Shaping a nanobody against a Sphingobacteriaceae sensory transduction regulator

A tryptophan sits in a loop just past the acidic end of a helix in our target, a sensory transduction regulator from Sphingobacteriaceae. The site around it also takes in a second acidic stretch and a helix with a largely nonpolar face.

The target sequence is: MAKSATSKAHQKQLELIYNYLEEDGWSMAVQPPDTDNPYHRITADIDAEDDDSEVLWKIELSLMPITAANLTDVSIIQCFIPLANKFTTLLKPELFEMLVKINTNLPIVGFGFMDEFNLLYYKHNLMLPNNFTDTDGLILSESLAMIAYLISTFTTPIVQVATGLKTMRDSIAQMQHNNSFS

The starting nanobody is: QVQLQESGGGLVQAGDSLRLSCAASGRTSSINIMGWFRQAPGKEREFVAGIKRFSENAHYADFVKGRFTISRDNVKNTVYLQMNSLKPEDTAVYYCAAGKRFRFGTPAESVNYWGQGTQVTVSS

Structure prediction before any mutation:
Amino acid sequence: MAKSATSKAHQKQLELIYNYLEEDGWSMAVQPPDTDNPYHRITADIDAEDDDSEVLWKIELSLMPITAANLTDVSIIQCFIPLANKFTTLLKPELFEMLVKINTNLPIVGFGFMDEFNLLYYKHNLMLPNNFTDTDGLILSESLAMIAYLISTFTTPIVQVATGLKTMRDSIAQMQHNNSFS
Amino acid sequence: QVQLQESGGGLVQAGDSLRLSCAASGRTSSINIMGWFRQAPGKEREFVAGIKRFSENAHYADFVKGRFTISRDNVKNTVYLQMNSLKPEDTAVYYCAAGKRFRFGTPAESVNYWGQGTQVTVSS
């Protein structure tokens, strides 16, 4: 059984977040520490319908292990979603330019790429008070809803550009025509 | 828990207009689409219109043909269905619908919450 690197205070904060989000209608699960990730995490499921097929993603929430000496009465919550990692063809210059263009126009940012894992992801960090209230829960739940919208909207266009199925110009023009990009 | 309250139904003449409203209350943060379905007597409930929460993108059934417009007021958590050029075949109970996914299926696979319905009757 892997020893948790997550403090007891952070574990309690995650429990409060879990309960709030579950009551708010998110499908929640606990992810205990393991050999690859020593931190306690929770996940919220997203049912995304990008085409006629059902796509399920998991938003992973964790508290960043920044000491209290560096922050006053707040914690940083990381929302992380792995999106795609099995690329038979990968056009990195096109992908990276596309990520910059997409991220520039997002209300909360953003998409990224981890070269070591060949992984397209979305990550967003929030600061919330250590004394978690319903207002903090509302902010987090609304943030998750926005993240779900952004990944459902932009993941396929990004992957199509990354794999050469569409040019960046054509992908952006299509999104502008659909009123999902300015 | 999400609760949907429709209003605005009634009896009108063919060619008239009518505006339906649906107010959502409760914990709505996981709701990504709202919209309208209708059910005529003896028929299955059918999709009319839907609008995504974070987008002005609206989706309409083919039979609408530009006669209906869906809109959303995010401050009031309310969606509207403006129905113009009403026909007798539009007579139905109209149901507000809310979903956690980003589109409704047909017939109604993705609807998580329903309103109680409001009657629209269009006389010839």

Every structure here, and every gain, loss or tie in binding, is a computational estimate rather than a measurement. Residues are numbered sequentially along each chain, not by an antibody scheme. Each variant makes replacements in the best nanobody so far, called the reference.

Do R27Y, F54Y and R103K together impair binding? Yes, predicted binding is impaired. In the reference, R27 in CDR1 forms salt bridges with target E23 and D24, F54 in CDR2 rests on target A145, M146 and Y149, and R103 in CDR3 pairs with target E49. The variant cannot be placed reliably, and no single replacement can be blamed.

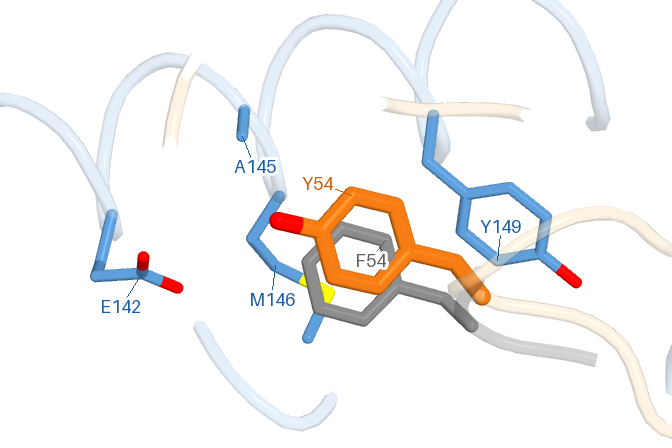
F54Y, overlaid on the reference pose near target E142, A145, M146 and Y149, with the old side chain gray, the new one orange and target residues blue. Only one of the repeated predictions is pictured each time, with dashes for its possible hydrogen bonds; a bond that most other predictions lack is treated as absent in the text.

Is binding impaired by R27S with K100H? Yes, it is predicted to weaken. Serine lacks arginine's reach and charge, and histidine may miss the hydrogen bond that binder K100 makes to the backbone of target G25. Without a dependable pose, both explanations remain guesses.

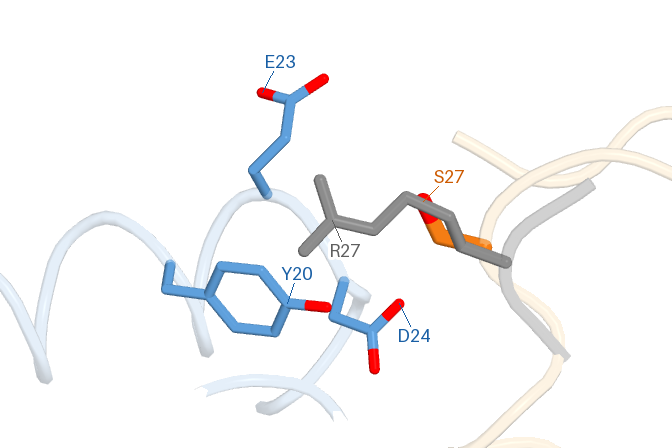
R27S beside target Y20, E23 and D24.

Does the variant with N32L and S55G bind more tightly than the reference? Yes, it is predicted to bind far more tightly. In CDR1, N32 has no steady partner, whereas leucine settles against target A145. Position 55 in CDR2 only grazes target Y149 before and after. The new nonpolar contact plausibly helps, though the replacements are not separated here. Binder N57 loses its hydrogen bond to the backbone of target N178, and binder R101 its salt bridge to target E49. This variant becomes the reference.

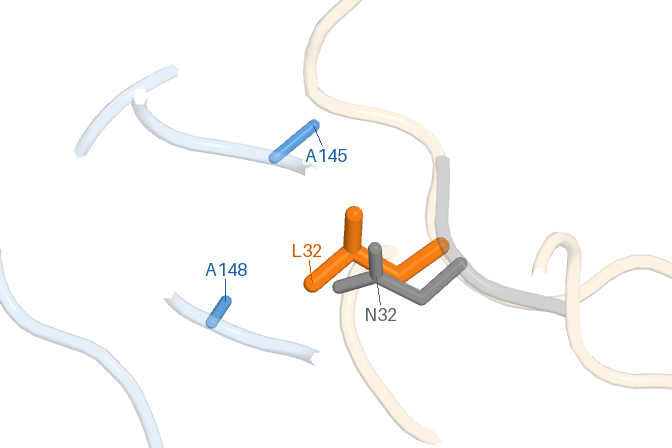
N32L beside target A145 and A148.

Would the R27F variant outcompete the reference? No, it is expected to lose by a wide margin. The ring still lies against target E23 and D24, but the salt bridges vanish, as does the hydrogen bond to the backbone of target Y20. Binder R103 also switches from target D52 to D47. Covering this acidic helix end seems a poor substitute for matching its charge.

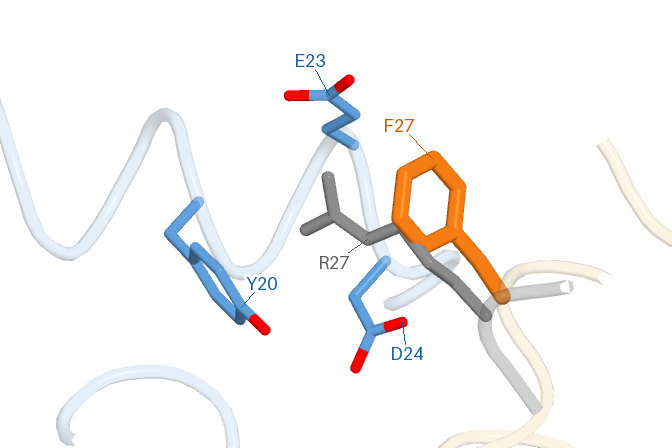
R27F beside target Y20, E23 and D24.

Does L32V impair binding? Yes, modelled binding is impaired. Valine is a carbon shorter than leucine and no longer holds the contact with target A145, suggesting that a nonpolar side chain here also needs enough reach.

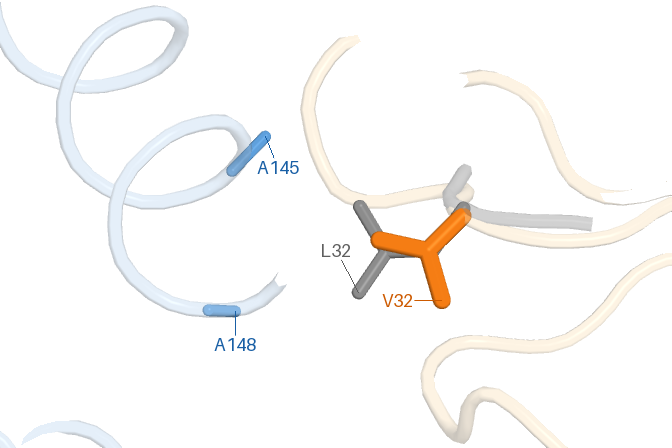
L32V near target A145 and A148.

Is binding impaired by G105S? Not at all; predicted binding is enhanced, and the serine is carried forward. Neither residue at this CDR3 position touches the target steadily. Elsewhere, binder Q1 loses a hydrogen bond to the backbone of target E23, and binder R103 its salt bridge to target D52. The contacts do not explain the gain.

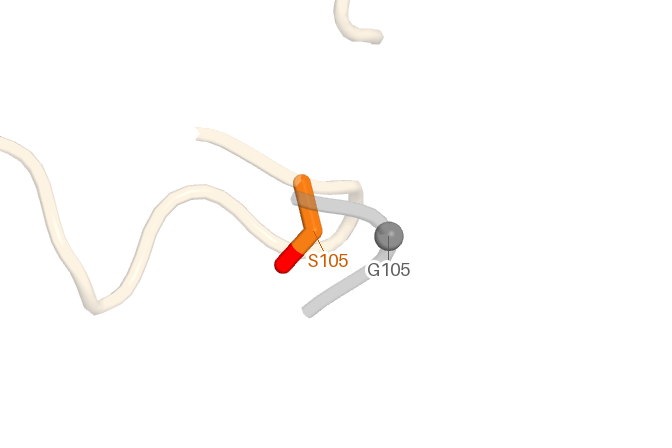
G105S, with no target residue close enough to draw.

Does the F102L variant bind more tightly than the reference? No, computed binding is essentially unchanged. In CDR3, phenylalanine leans on target A148, Y149 and S152, while leucine meets target I46 and S152. An aromatic ring appears dispensable here, but the reference stays as it is.

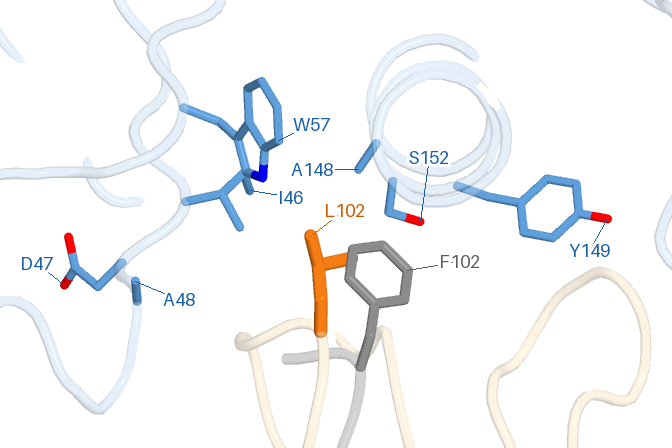
F102L among target I46, A148, Y149 and S152.

Would a variant with L32F, R53K and R101P outcompete the reference? No, it is predicted to lose badly, and its pose is uncertain. Proline cannot keep binder R101's salt bridge to target D47, lysine may alter binder R53's pairing with target E142, and phenylalanine adds bulk by target A145. Any of these could contribute.

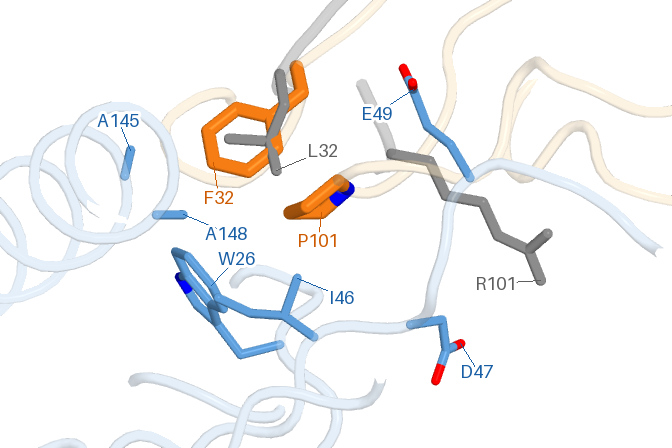
L32F and R101P with target W26, D47, E49 and A145.

Does S30G impair binding? Yes, predicted binding falls sharply. The CDR1 serine hydrogen-bonds to the backbone of target D24 and nestles against G25 and W26. Glycine instead bonds through its backbone to target E142, the nanobody shifts, and binder R27 loses its packing against target E23 and D24. The small serine probably helps hold the loop in position.

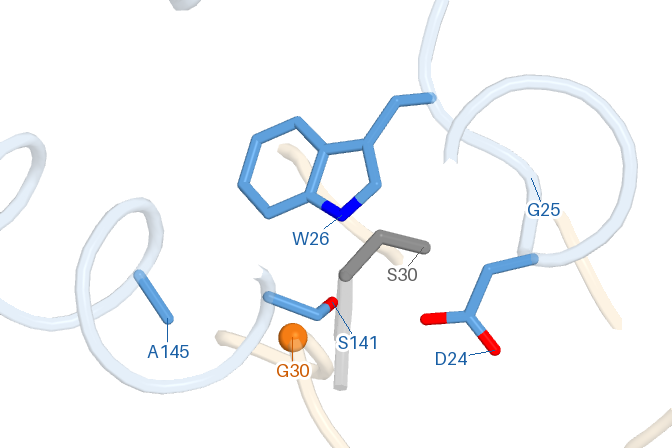
S30G near target D24, G25 and W26.

Is binding impaired by S30D, R101M and F102Y together? Yes, severely in the prediction, and no trustworthy pose emerges. Aspartate brings negative charge near target D24, methionine removes the charge facing target D47, and tyrosine adds a hydroxyl near the target's nonpolar helix face. A poorer charge match is a plausible cause.

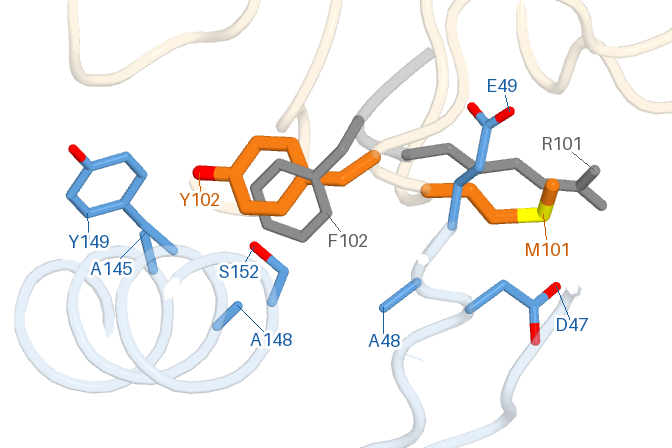
F102Y and R101M with target D47, E49, A148 and Y149.

Does the R27Y variant bind more tightly than the reference? No; modelled binding is far weaker. Tyrosine touches target E23 and D24 and even hydrogen-bonds to E23, but gives up the salt bridges and the bond to target Y20. A neutral donor apparently cannot stand in for arginine.

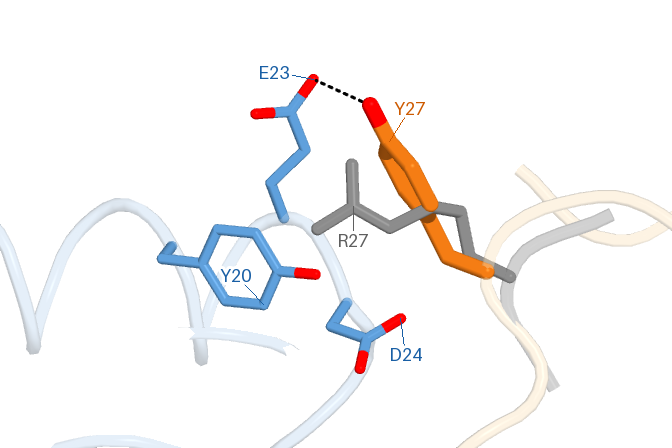
R27Y beside target Y20, E23 and D24.

Would the F54R variant outcompete the reference? No, it is expected to fall far behind. Arginine gains a salt bridge to target E142 and still touches Y149, but leaves A145 and M146. The pose moves, and binder R27 loses its hold on target E23. Even on an acidic target, this patch seems to prefer a nonpolar partner.

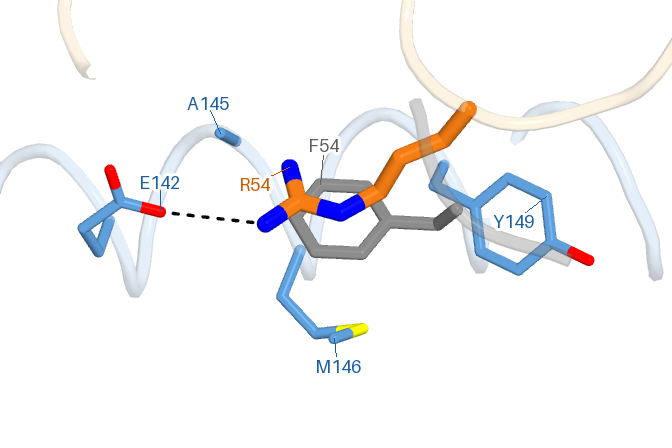
F54R with target E142, A145, M146 and Y149.

Do F102V, F104I and S110K together impair binding? No, they improve predicted binding, and all three CDR3 replacements join the reference. Valine gives up target Y149, keeps A148 and S152, adds A48 and W57, and makes a backbone-to-backbone hydrogen bond with D47. Binder position 110, previously unengaged, now forms a salt bridge with target E49, whose backbone also accepts a hydrogen bond from binder R101. Binder position 104 has no steady contact either way. A closer fit and the added charge may both help, but their shares are unknown.

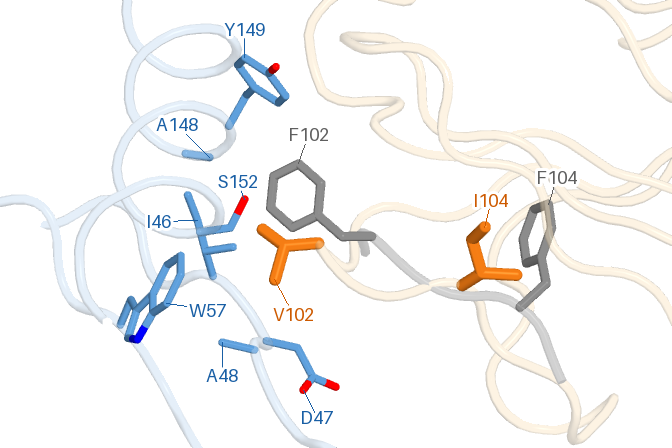
F102V and F104I with target D47, A48, W57, A148 and S152.

Is binding impaired by S30W, F54S and R101K? Yes, it is predicted to be greatly impaired. No reliable pose is found, but tryptophan may crowd target G25 and W26, serine offers little cover for target M146 and Y149, and lysine may not reproduce arginine's hold on target D47 and E49.

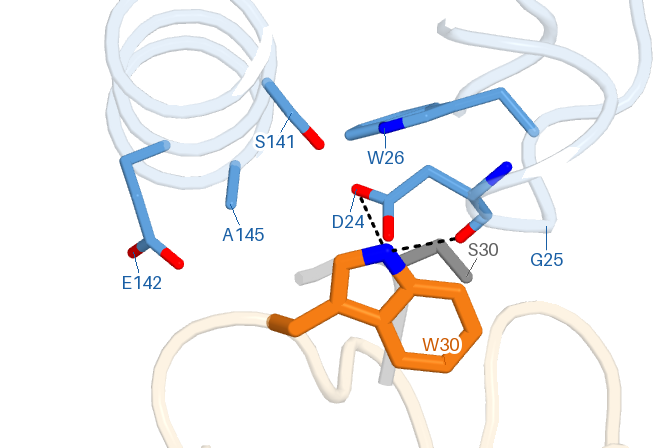
S30W near target D24, G25, W26 and E142.

Does the R27V variant bind more tightly than the reference? No; computed binding is much weaker. Of arginine's contacts, valine retains only packing against target D24, and binder S29 slips off target S141. As with the aromatic replacements, the loss of a long, charged side chain is the likely cost.

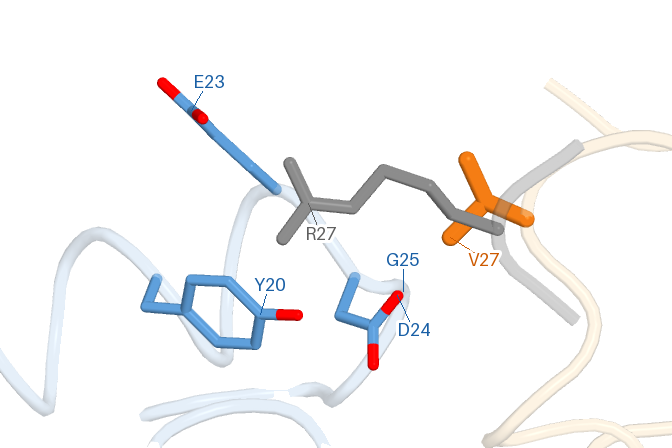
R27V beside target Y20, E23, D24 and G25.

Would a variant with S30Y, L32I and K110S outcompete the reference? No, it is predicted to lose heavily, with no clear placement on the target. Tyrosine puts a ring where serine fits against target G25 and W26, isoleucine changes the shape facing target A145, and serine removes the charge paired with target E49. Their effects cannot be separated.

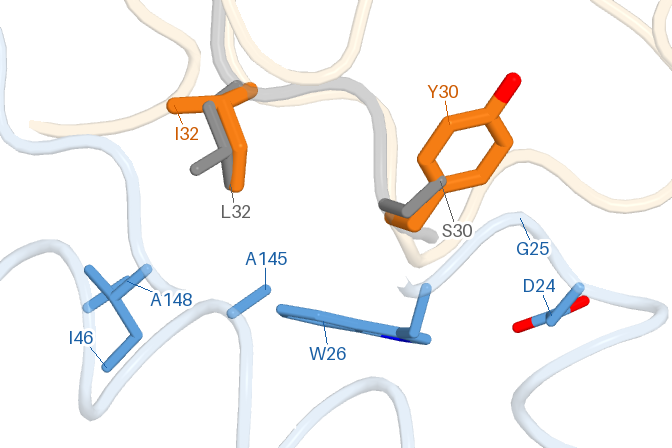
S30Y and L32I with target D24, G25, W26 and A145.

Do S29G and L32F together impair binding? Yes, predicted binding is impaired. Binder S29 lies against target S141 and hydrogen-bonds to E142, whereas glycine merely brushes the surface. Phenylalanine extends leucine's contact with target A145 to W26 and A148, but binder V102 loses target W57. The broader packing may fail to repay the lost serine, or the ring may itself disturb the fit.

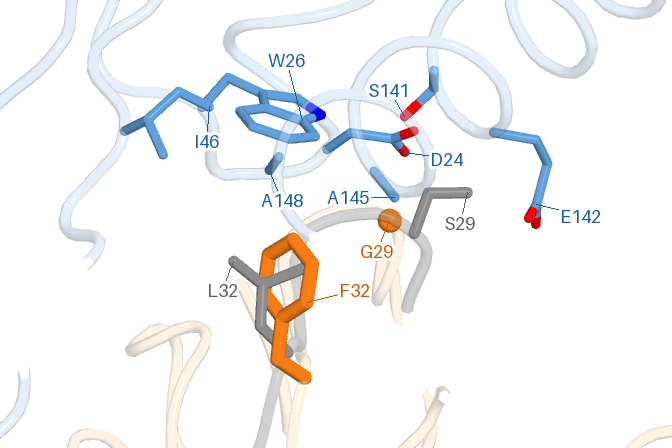
S29G and L32F with target W26, S141, E142, A145 and A148.

The best design overall carries N32L, S55G, F102V, F104I, G105S and S110K. It is predicted to bind far better than the starting nanobody, with a confidently modelled interface.

Its sequence is: QVQLQESGGGLVQAGDSLRLSCAASGRTSSILIMGWFRQAPGKEREFVAGIKRFGENAHYADFVKGRFTISRDNVKNTVYLQMNSLKPEDTAVYYCAAGKRVRISTPAEKVNYWGQGTQVTVSS

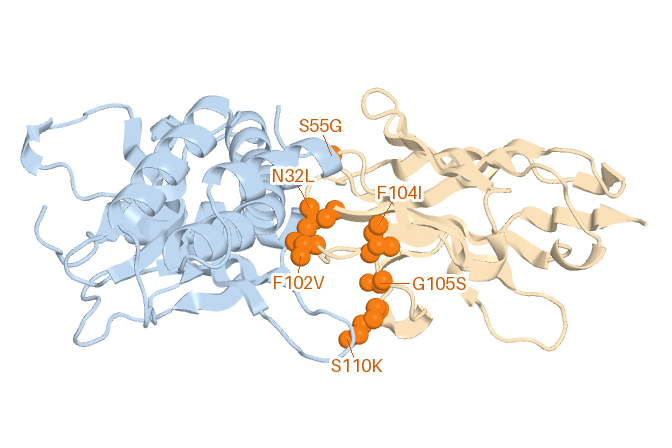
The final complex, with the target pale blue, the binder pale orange and side chains that differ from the start as orange spheres.

For this target, the predictions favor positive charge at the acidic patches and nonpolar side chains on the helix face. In CDR1, that means arginine at 27 for target E23 and D24, a small hydrogen-bonding serine at 30 beside target D24, G25 and W26, and leucine at 32 to reach target A145. In CDR2, they favor phenylalanine at 54 over target A145, M146 and Y149. In CDR3, position 102 accepts nonpolar residues of different sizes, with valine reaching target W57 in the best design, and serine is preferred to glycine at 105 for no evident reason.

With less certainty, since these positions change only in combinations, the predictions also favor binder S29 and R53 facing target E142, binder R101 facing target D47, and binder K110 facing target E49. They argue against uncharged residues at 27, glycine and possibly bulky or acidic residues at 30, shortening 32 to valine, and trading the ring at 54 for arginine's charge.